Researcher: A binder has to bury exposed hydrophobic side chains without stranding the charges beside them. How does a nanobody manage that on this CENP-V/GFA domain-containing protein from Dikarya?

The target is: MPKGSCLCGDIQYEYTGEPTLTALCHCNACQKWCGATSSSNLLLSRTQFKLVQGTPKTFEMPGDSGKINKRSFCGTCGSSLFGELELLPELIGIKAGTLDNGAADYGKVATEFYTEKRVGFCRAIDGAKQEPKFGN

The starting nanobody is: QVKLQESGGGLVQPGESLTLSCAVSVRLSSLLYLGWYRQAPGKQREMVASIFLLSIIRYLDSVKGRFTVSRDNTKNTVKLQMNSLKPEDTAIYYCNAGTYRRGEYNEYWGQGTQVTVSS

Predicted complex (target, then binder):
């Protein structure tokens, strides 16, 4: 039901059901790739996600585990759309800021990752699990 | 409601091993986080070992190579194998689990089991 798109509209996707997890990630890669203090993410099963228009460009690099992180973005407007972790091959992480019609406000953040990298002027979200890195 | 019950603590000599076990009242696949924390007298509780999404394992740096966390989905148990124990490992060890449901993260703790490594 919820739909998402890049800034220019060339790439469009949708998802169904409830996310496995909602999270902010403060790692340096997320800060650079999103041009922001953190990324806002919905972690979904691949079966919940569907590209409905366009073909994103991809960028691959190793994460902390040595496994590949694949980042998908719009080649026209540069919007960061979703990521895929080789470490978690059945999951896909959408960047919530690309969701349409107010769906970026998905409610509660369950977890914050890489809190050791949180910028000093940002406050921890009350009630969210605080992880210095990924997976605790 | 998730209930956690630790067992296997005790008094040992330096260099010896212990295995801690935690019985979990729900299917492990319903848990987001699962693992072990410890708290020594006068210190803050610290993560020792964790399993995230049943597959991503992390350890406290000072225990890497000596401790191993594992789980048995059939028996709904989590274990911590502690080898080459040192006096600095003396603490109360707590089983910990976390769930995420309908926008809410909840954390659960066992009552703890004492591990004492004599000096």

Modeller: Structures and binding outcomes here are computed, not measured. The starting design has no reliable pose. Numbering is sequential along each chain, with no antibody scheme. Edits are always to the binder, and each candidate is compared with its parent, the best design so far.

Researcher: True or false: p.Phe52Lys/p.Leu53Val binds less tightly than the parent.

Modeller: True, it is predicted to bind less tightly. CDR2 trades an aromatic ring for a charge and shortens a hydrophobic neighbour. Neither design docks convincingly, so contacts cannot explain it.

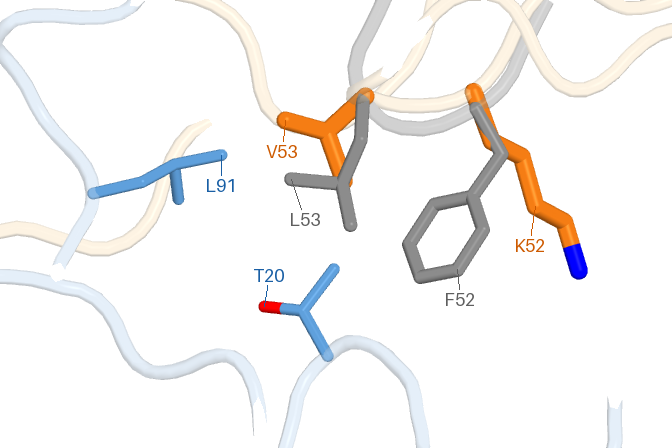
p.Phe52Lys/p.Leu53Val near target Thr20 and Leu91, parent overlaid on the candidate's pose, with old side chains gray, new ones orange and target residues blue. Each close-up shows one of several predicted models, with close polar atoms joined by dashes; only those that persist from model to model count as bonds in the text.

Researcher: Is p.Ile56Val/p.Tyr100Glu a poorer binder than the parent?

Modeller: No, it is a better predicted binder and becomes the parent. A defined pose emerges, with CDR2's Val56 against target Leu87 and Leu88. CDR3's Glu100 lies against target Leu21 and Ala110 and hydrogen-bonds to Thr22's side chain and backbone, donors that suit a carboxylate. Either edit could be responsible.

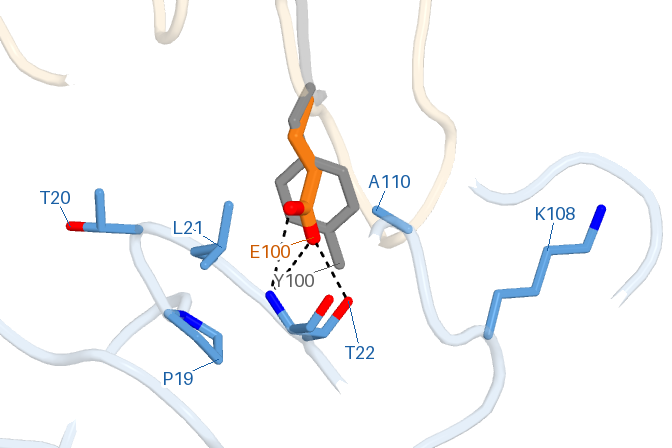
p.Tyr100Glu beside target Leu21, Thr22 and Ala110.

Researcher: p.Tyr33Asn/p.Tyr105Glu: good idea or bad for binding?

Modeller: Bad; predicted binding drops sharply, and the pose becomes uncertain. In the parent, CDR1's Tyr33 hydrogen-bonds to target Glu131, and both it and CDR3's Tyr105 rest on target Lys129. Smaller polar residues probably cannot replace those broad rings.

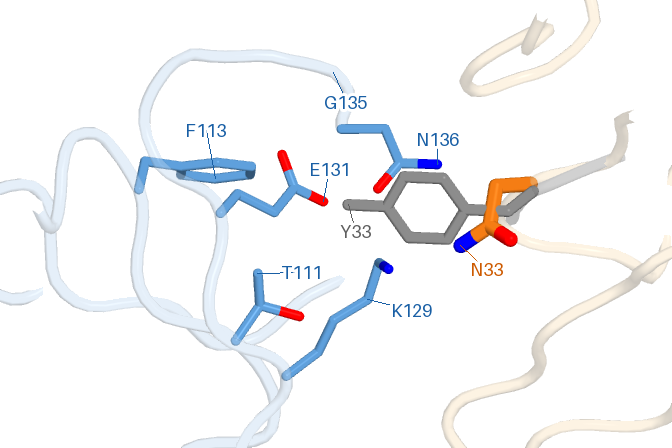
p.Tyr33Asn overlaid on the parent's pose, near target Lys129 and Glu131.

Researcher: Tell me what p.Arg58Ile/p.Tyr105Asp does to affinity.

Modeller: It greatly lowers predicted affinity, leaving no dependable pose. CDR2's Arg58 only grazes the target's tail, Lys133 to Asn136, so losing Tyr105's packing may matter more.

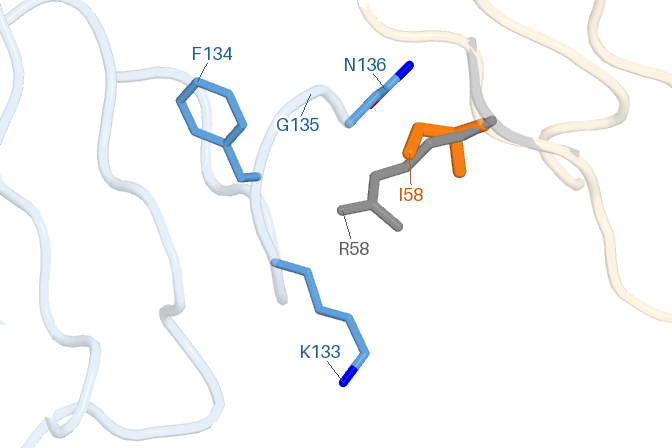
p.Arg58Ile overlaid on the parent's pose, near target Lys133 to Asn136.

Researcher: Would p.Ser55Arg/p.Tyr105Asn compromise the binder's hold?

Modeller: Yes, severely in the prediction, with no settled pose. CDR2's Ser55 merely brushes target Leu87 and Leu88 in the parent. The ring on target Lys129 is again removed, making that the likelier cause.

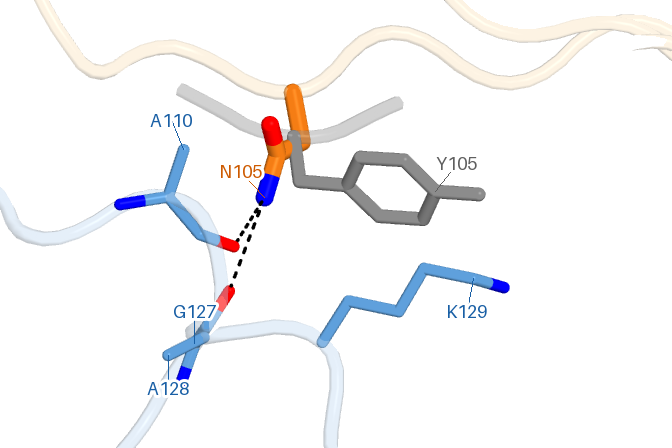
p.Tyr105Asn beside target Ala110 and Lys129.

Researcher: True or false: p.Phe52Tyr/p.Glu104Arg binds less tightly.

Modeller: True, far less tightly as modelled, and docking becomes unreliable. The parent's Phe52 sits among target Leu21, Phe113 and Phe134, while CDR3's Glu104 forms a salt bridge with target Lys108. Burying a hydroxyl and reversing that charge could both hurt.

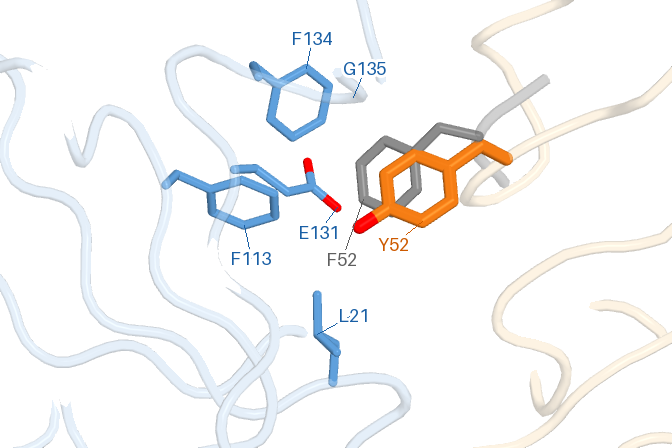
p.Phe52Tyr among target Leu21, Phe113 and Phe134.

Researcher: Is p.Arg58His/p.Glu104Met a poorer binder?

Modeller: Yes, it is predicted to be poorer. The pose differs, with His58 against target Glu90 and Met104 against target Met61. Neutral methionine cannot keep the Lys108 salt bridge, which may help orient the binder.

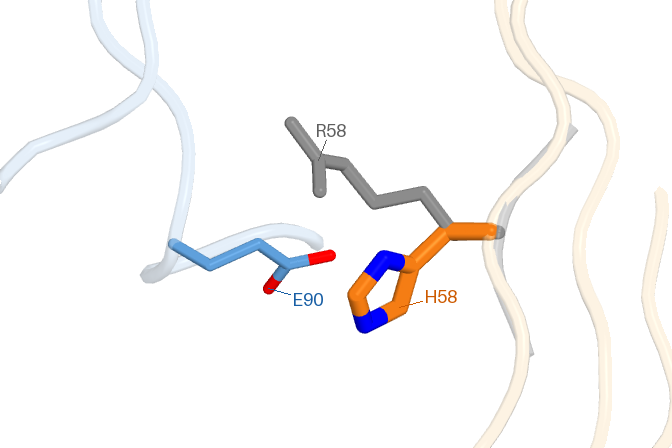
p.Arg58His near target Glu90, with the parent overlaid on the candidate's pose.

Researcher: p.Tyr33Phe/p.Ser55Arg: good idea or bad?

Modeller: Good; predicted affinity rises, and both edits carry forward. Arg55 lies along target Leu88 and forms a salt bridge with Glu90, which serine cannot. Phe33 gives up the hydrogen bond to target Glu131 but nestles against Thr111, Phe113, Lys129 and Glu131. Elsewhere, framework Tyr37 gains a hydrogen bond to target Lys129, Val56 reaches target Phe134, and binder Ser50 loses its hydrogen bond to target Asn136. Neither edit earns sole credit.

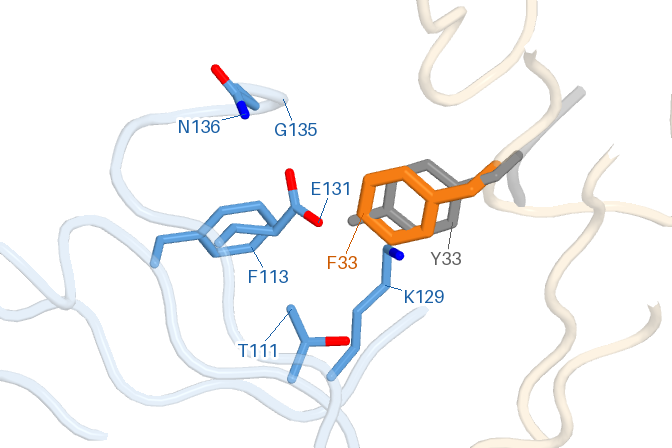
p.Tyr33Phe beside target Thr111, Phe113, Lys129 and Glu131.

Researcher: What does p.Phe52Leu/p.Tyr105Arg do to affinity?

Modeller: It lowers computed affinity. Leu52 keeps target Phe113 and Phe134 but loses Leu21. Arg105 hydrogen-bonds to target Thr111, yet brings positive charge close to Lys129, and binder Phe33 loses much of its packing.

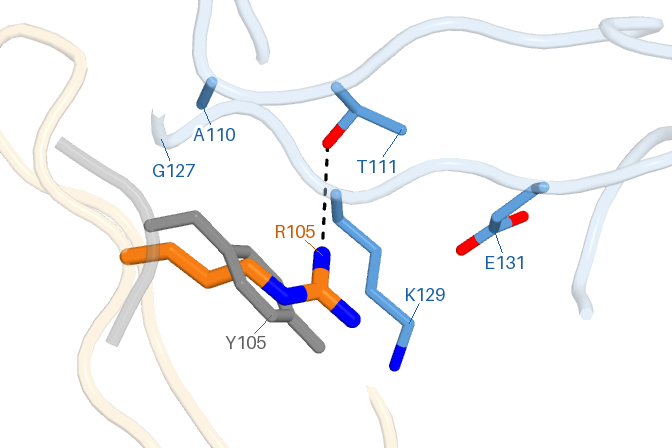
p.Tyr105Arg beside target Ala110, Thr111 and Lys129.

Researcher: Would p.Thr99Ser/p.Tyr105Arg loosen the hold?

Modeller: Yes, the modelled hold weakens. CDR3's position 99 makes no lasting target contact with either side chain. Arg105 again sits by target Lys129, and Phe33 again loses target Phe113, Lys129 and Glu131. The repetition implicates arginine, plausibly through charge repulsion.

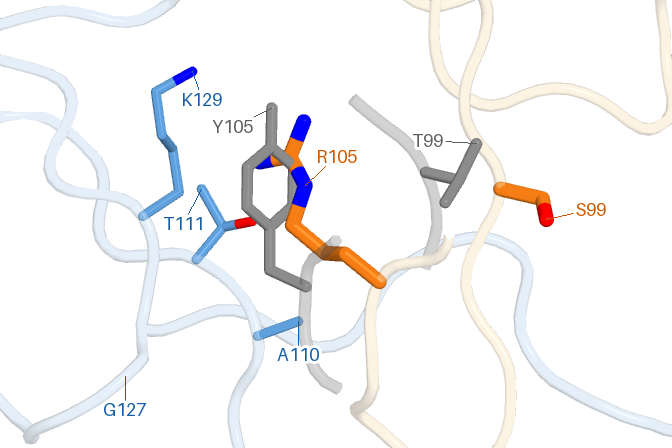
p.Thr99Ser/p.Tyr105Arg with target Ala110, Thr111 and Lys129.

Researcher: True or false: p.Arg55Ile/p.Tyr105His binds less tightly.

Modeller: True, it is expected to bind far less tightly, without a credible pose. Isoleucine cannot pair with target Glu90, and histidine's smaller, more polar ring may cover target Ala110 and Lys129 poorly.

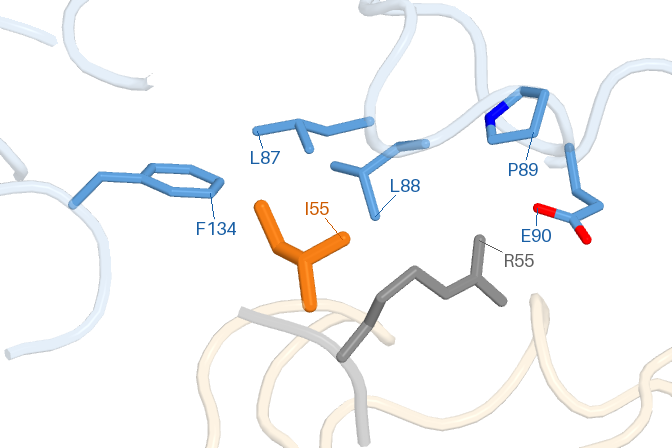
p.Arg55Ile beside target Leu88 and Glu90.

Researcher: Is p.Phe52Leu/p.Asn106Tyr a poorer binder?

Modeller: No, it is predicted to be better and becomes the parent. Leu52 drops target Leu21 but stays against Phe113 and Phe134, while CDR1's Leu32 gains target Thr20. CDR3's position 106 has no persistent target contact before or after, so the contacts leave the gain largely unexplained. Leucine does appear acceptable at 52, further implicating Arg105 in their earlier pairing.

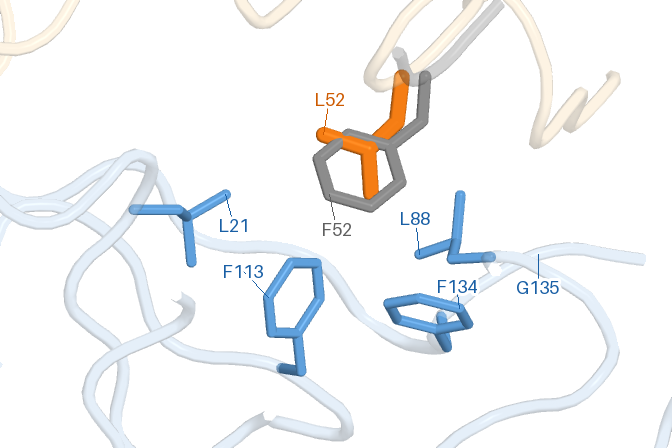
p.Phe52Leu among target Leu21, Phe113 and Phe134.

Researcher: p.Val56Tyr/p.Arg58Ile: good idea or bad?

Modeller: Bad; computed binding falls steeply, and no clear pose remains. Val56 fits against target Leu87, Leu88 and Phe134, where tyrosine may be too bulky. In this parent, Arg58 also forms a salt bridge with target Glu131, which isoleucine cannot supply.

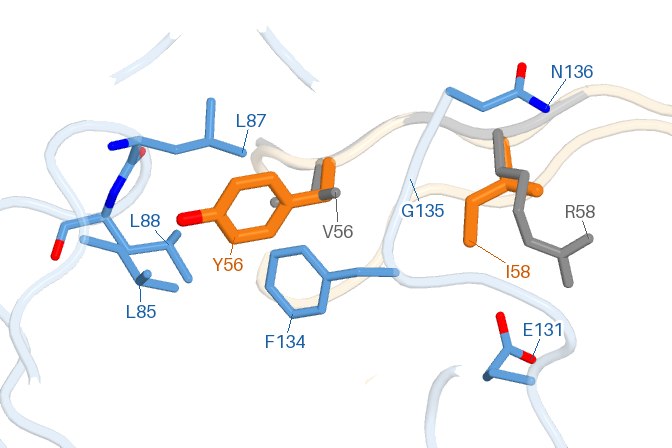
p.Val56Tyr/p.Arg58Ile overlaid on the parent's pose, near target Leu87, Leu88, Glu131 and Phe134.

Researcher: Tell me what p.Leu54Gly/p.Arg55Ser does to affinity.

Modeller: It lowers predicted affinity greatly. Ser55 loses the bridge to target Glu90 and only skims Leu87 and Leu88. The pose shifts, separating Leu32 from target Leu21 and Phe33 from target Thr111. Position 54 has no stable target contact either way, but glycine could make CDR2 floppier.

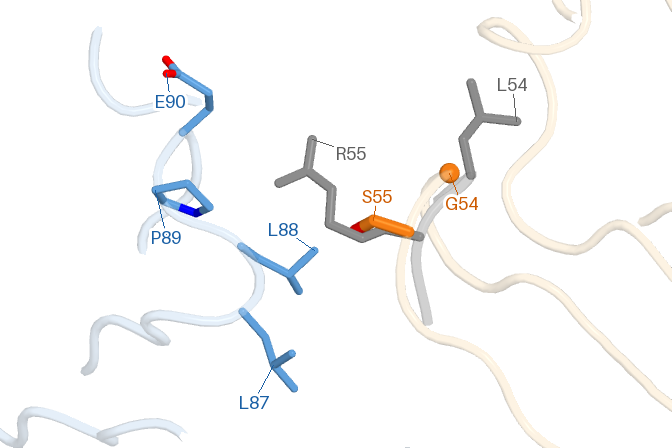
p.Leu54Gly/p.Arg55Ser beside target Leu87 to Glu90.

Researcher: Would p.Leu32Thr/p.Tyr105Arg compromise the hold?

Modeller: Yes, the predicted hold is weaker. Leu32 rests on target Thr20 and Leu21, which the shorter threonine hardly reaches. Arg105 keeps target Ala110 and Lys129, but like charges meet again and Phe33 loses packing. A new salt bridge from binder Arg102 to target Glu18 apparently cannot compensate.

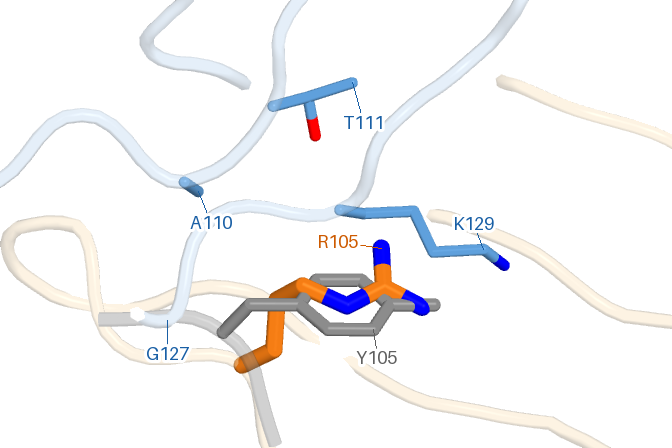
p.Tyr105Arg near target Ala110 and Lys129.

Researcher: True or false: p.Arg55Leu/p.Tyr105Thr binds less tightly.

Modeller: True, much less tightly in the prediction, with no trustworthy pose. Leucine might suit target Leu88 but offers Glu90 no charge, and threonine probably cannot span target Ala110 and Lys129 as tyrosine does.

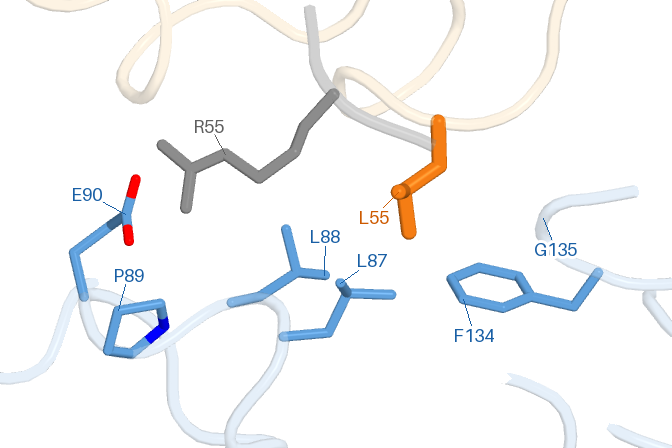
p.Arg55Leu beside target Leu88 and Glu90.

Researcher: Which design comes out best overall?

Modeller: The one carrying p.Tyr33Phe/p.Phe52Leu/p.Ser55Arg/p.Ile56Val/p.Tyr100Glu/p.Asn106Tyr. It is predicted to bind far better than the start, with moderate confidence in its interface.

Its sequence is: QVKLQESGGGLVQPGESLTLSCAVSVRLSSLLFLGWYRQAPGKQREMVASILLLRVIRYLDSVKGRFTVSRDNTKNTVKLQMNSLKPEDTAIYYCNAGTERRGEYYEYWGQGTQVTVSS

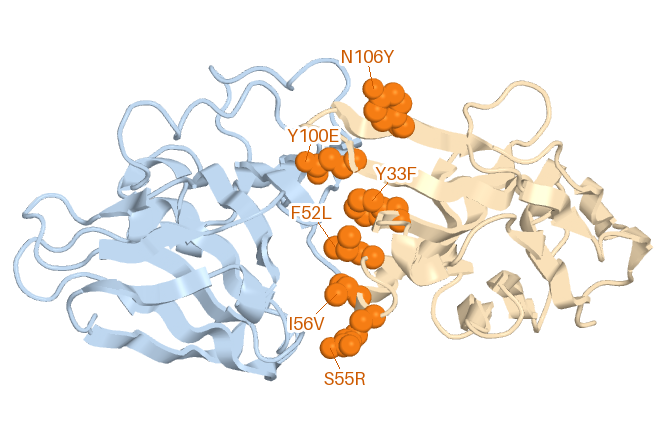
The final complex, target pale blue and binder pale orange, with side chains that differ from the start as orange spheres.

Researcher: So what does this target want from a binder?

Modeller: The predictions favor a hydrophobic centre: an aromatic Phe33 against target Thr111 and Phe113, a nonpolar Leu52 against Phe113 and Phe134, a compact Val56 against Leu87 and Leu88, and Leu32 against Thr20 and Leu21. Around it they favor matched polar partners: binder Arg55 with target Glu90, Arg58 with target Glu131, Glu104 with target Lys108, and Glu100 accepting hydrogen bonds from target Thr22.

They also favor keeping Tyr105 over target Ala110 and Lys129. Every candidate replacing it fares worse, whether the substitute is acidic, basic or neutral, which suggests that the ring's packing matters beyond charge. They disfavor positive charge beside target Lys129, broken salt bridges, added polarity at binder position 52 and bulk at 56. Because the edits all come in pairs, each single-position preference remains an inference.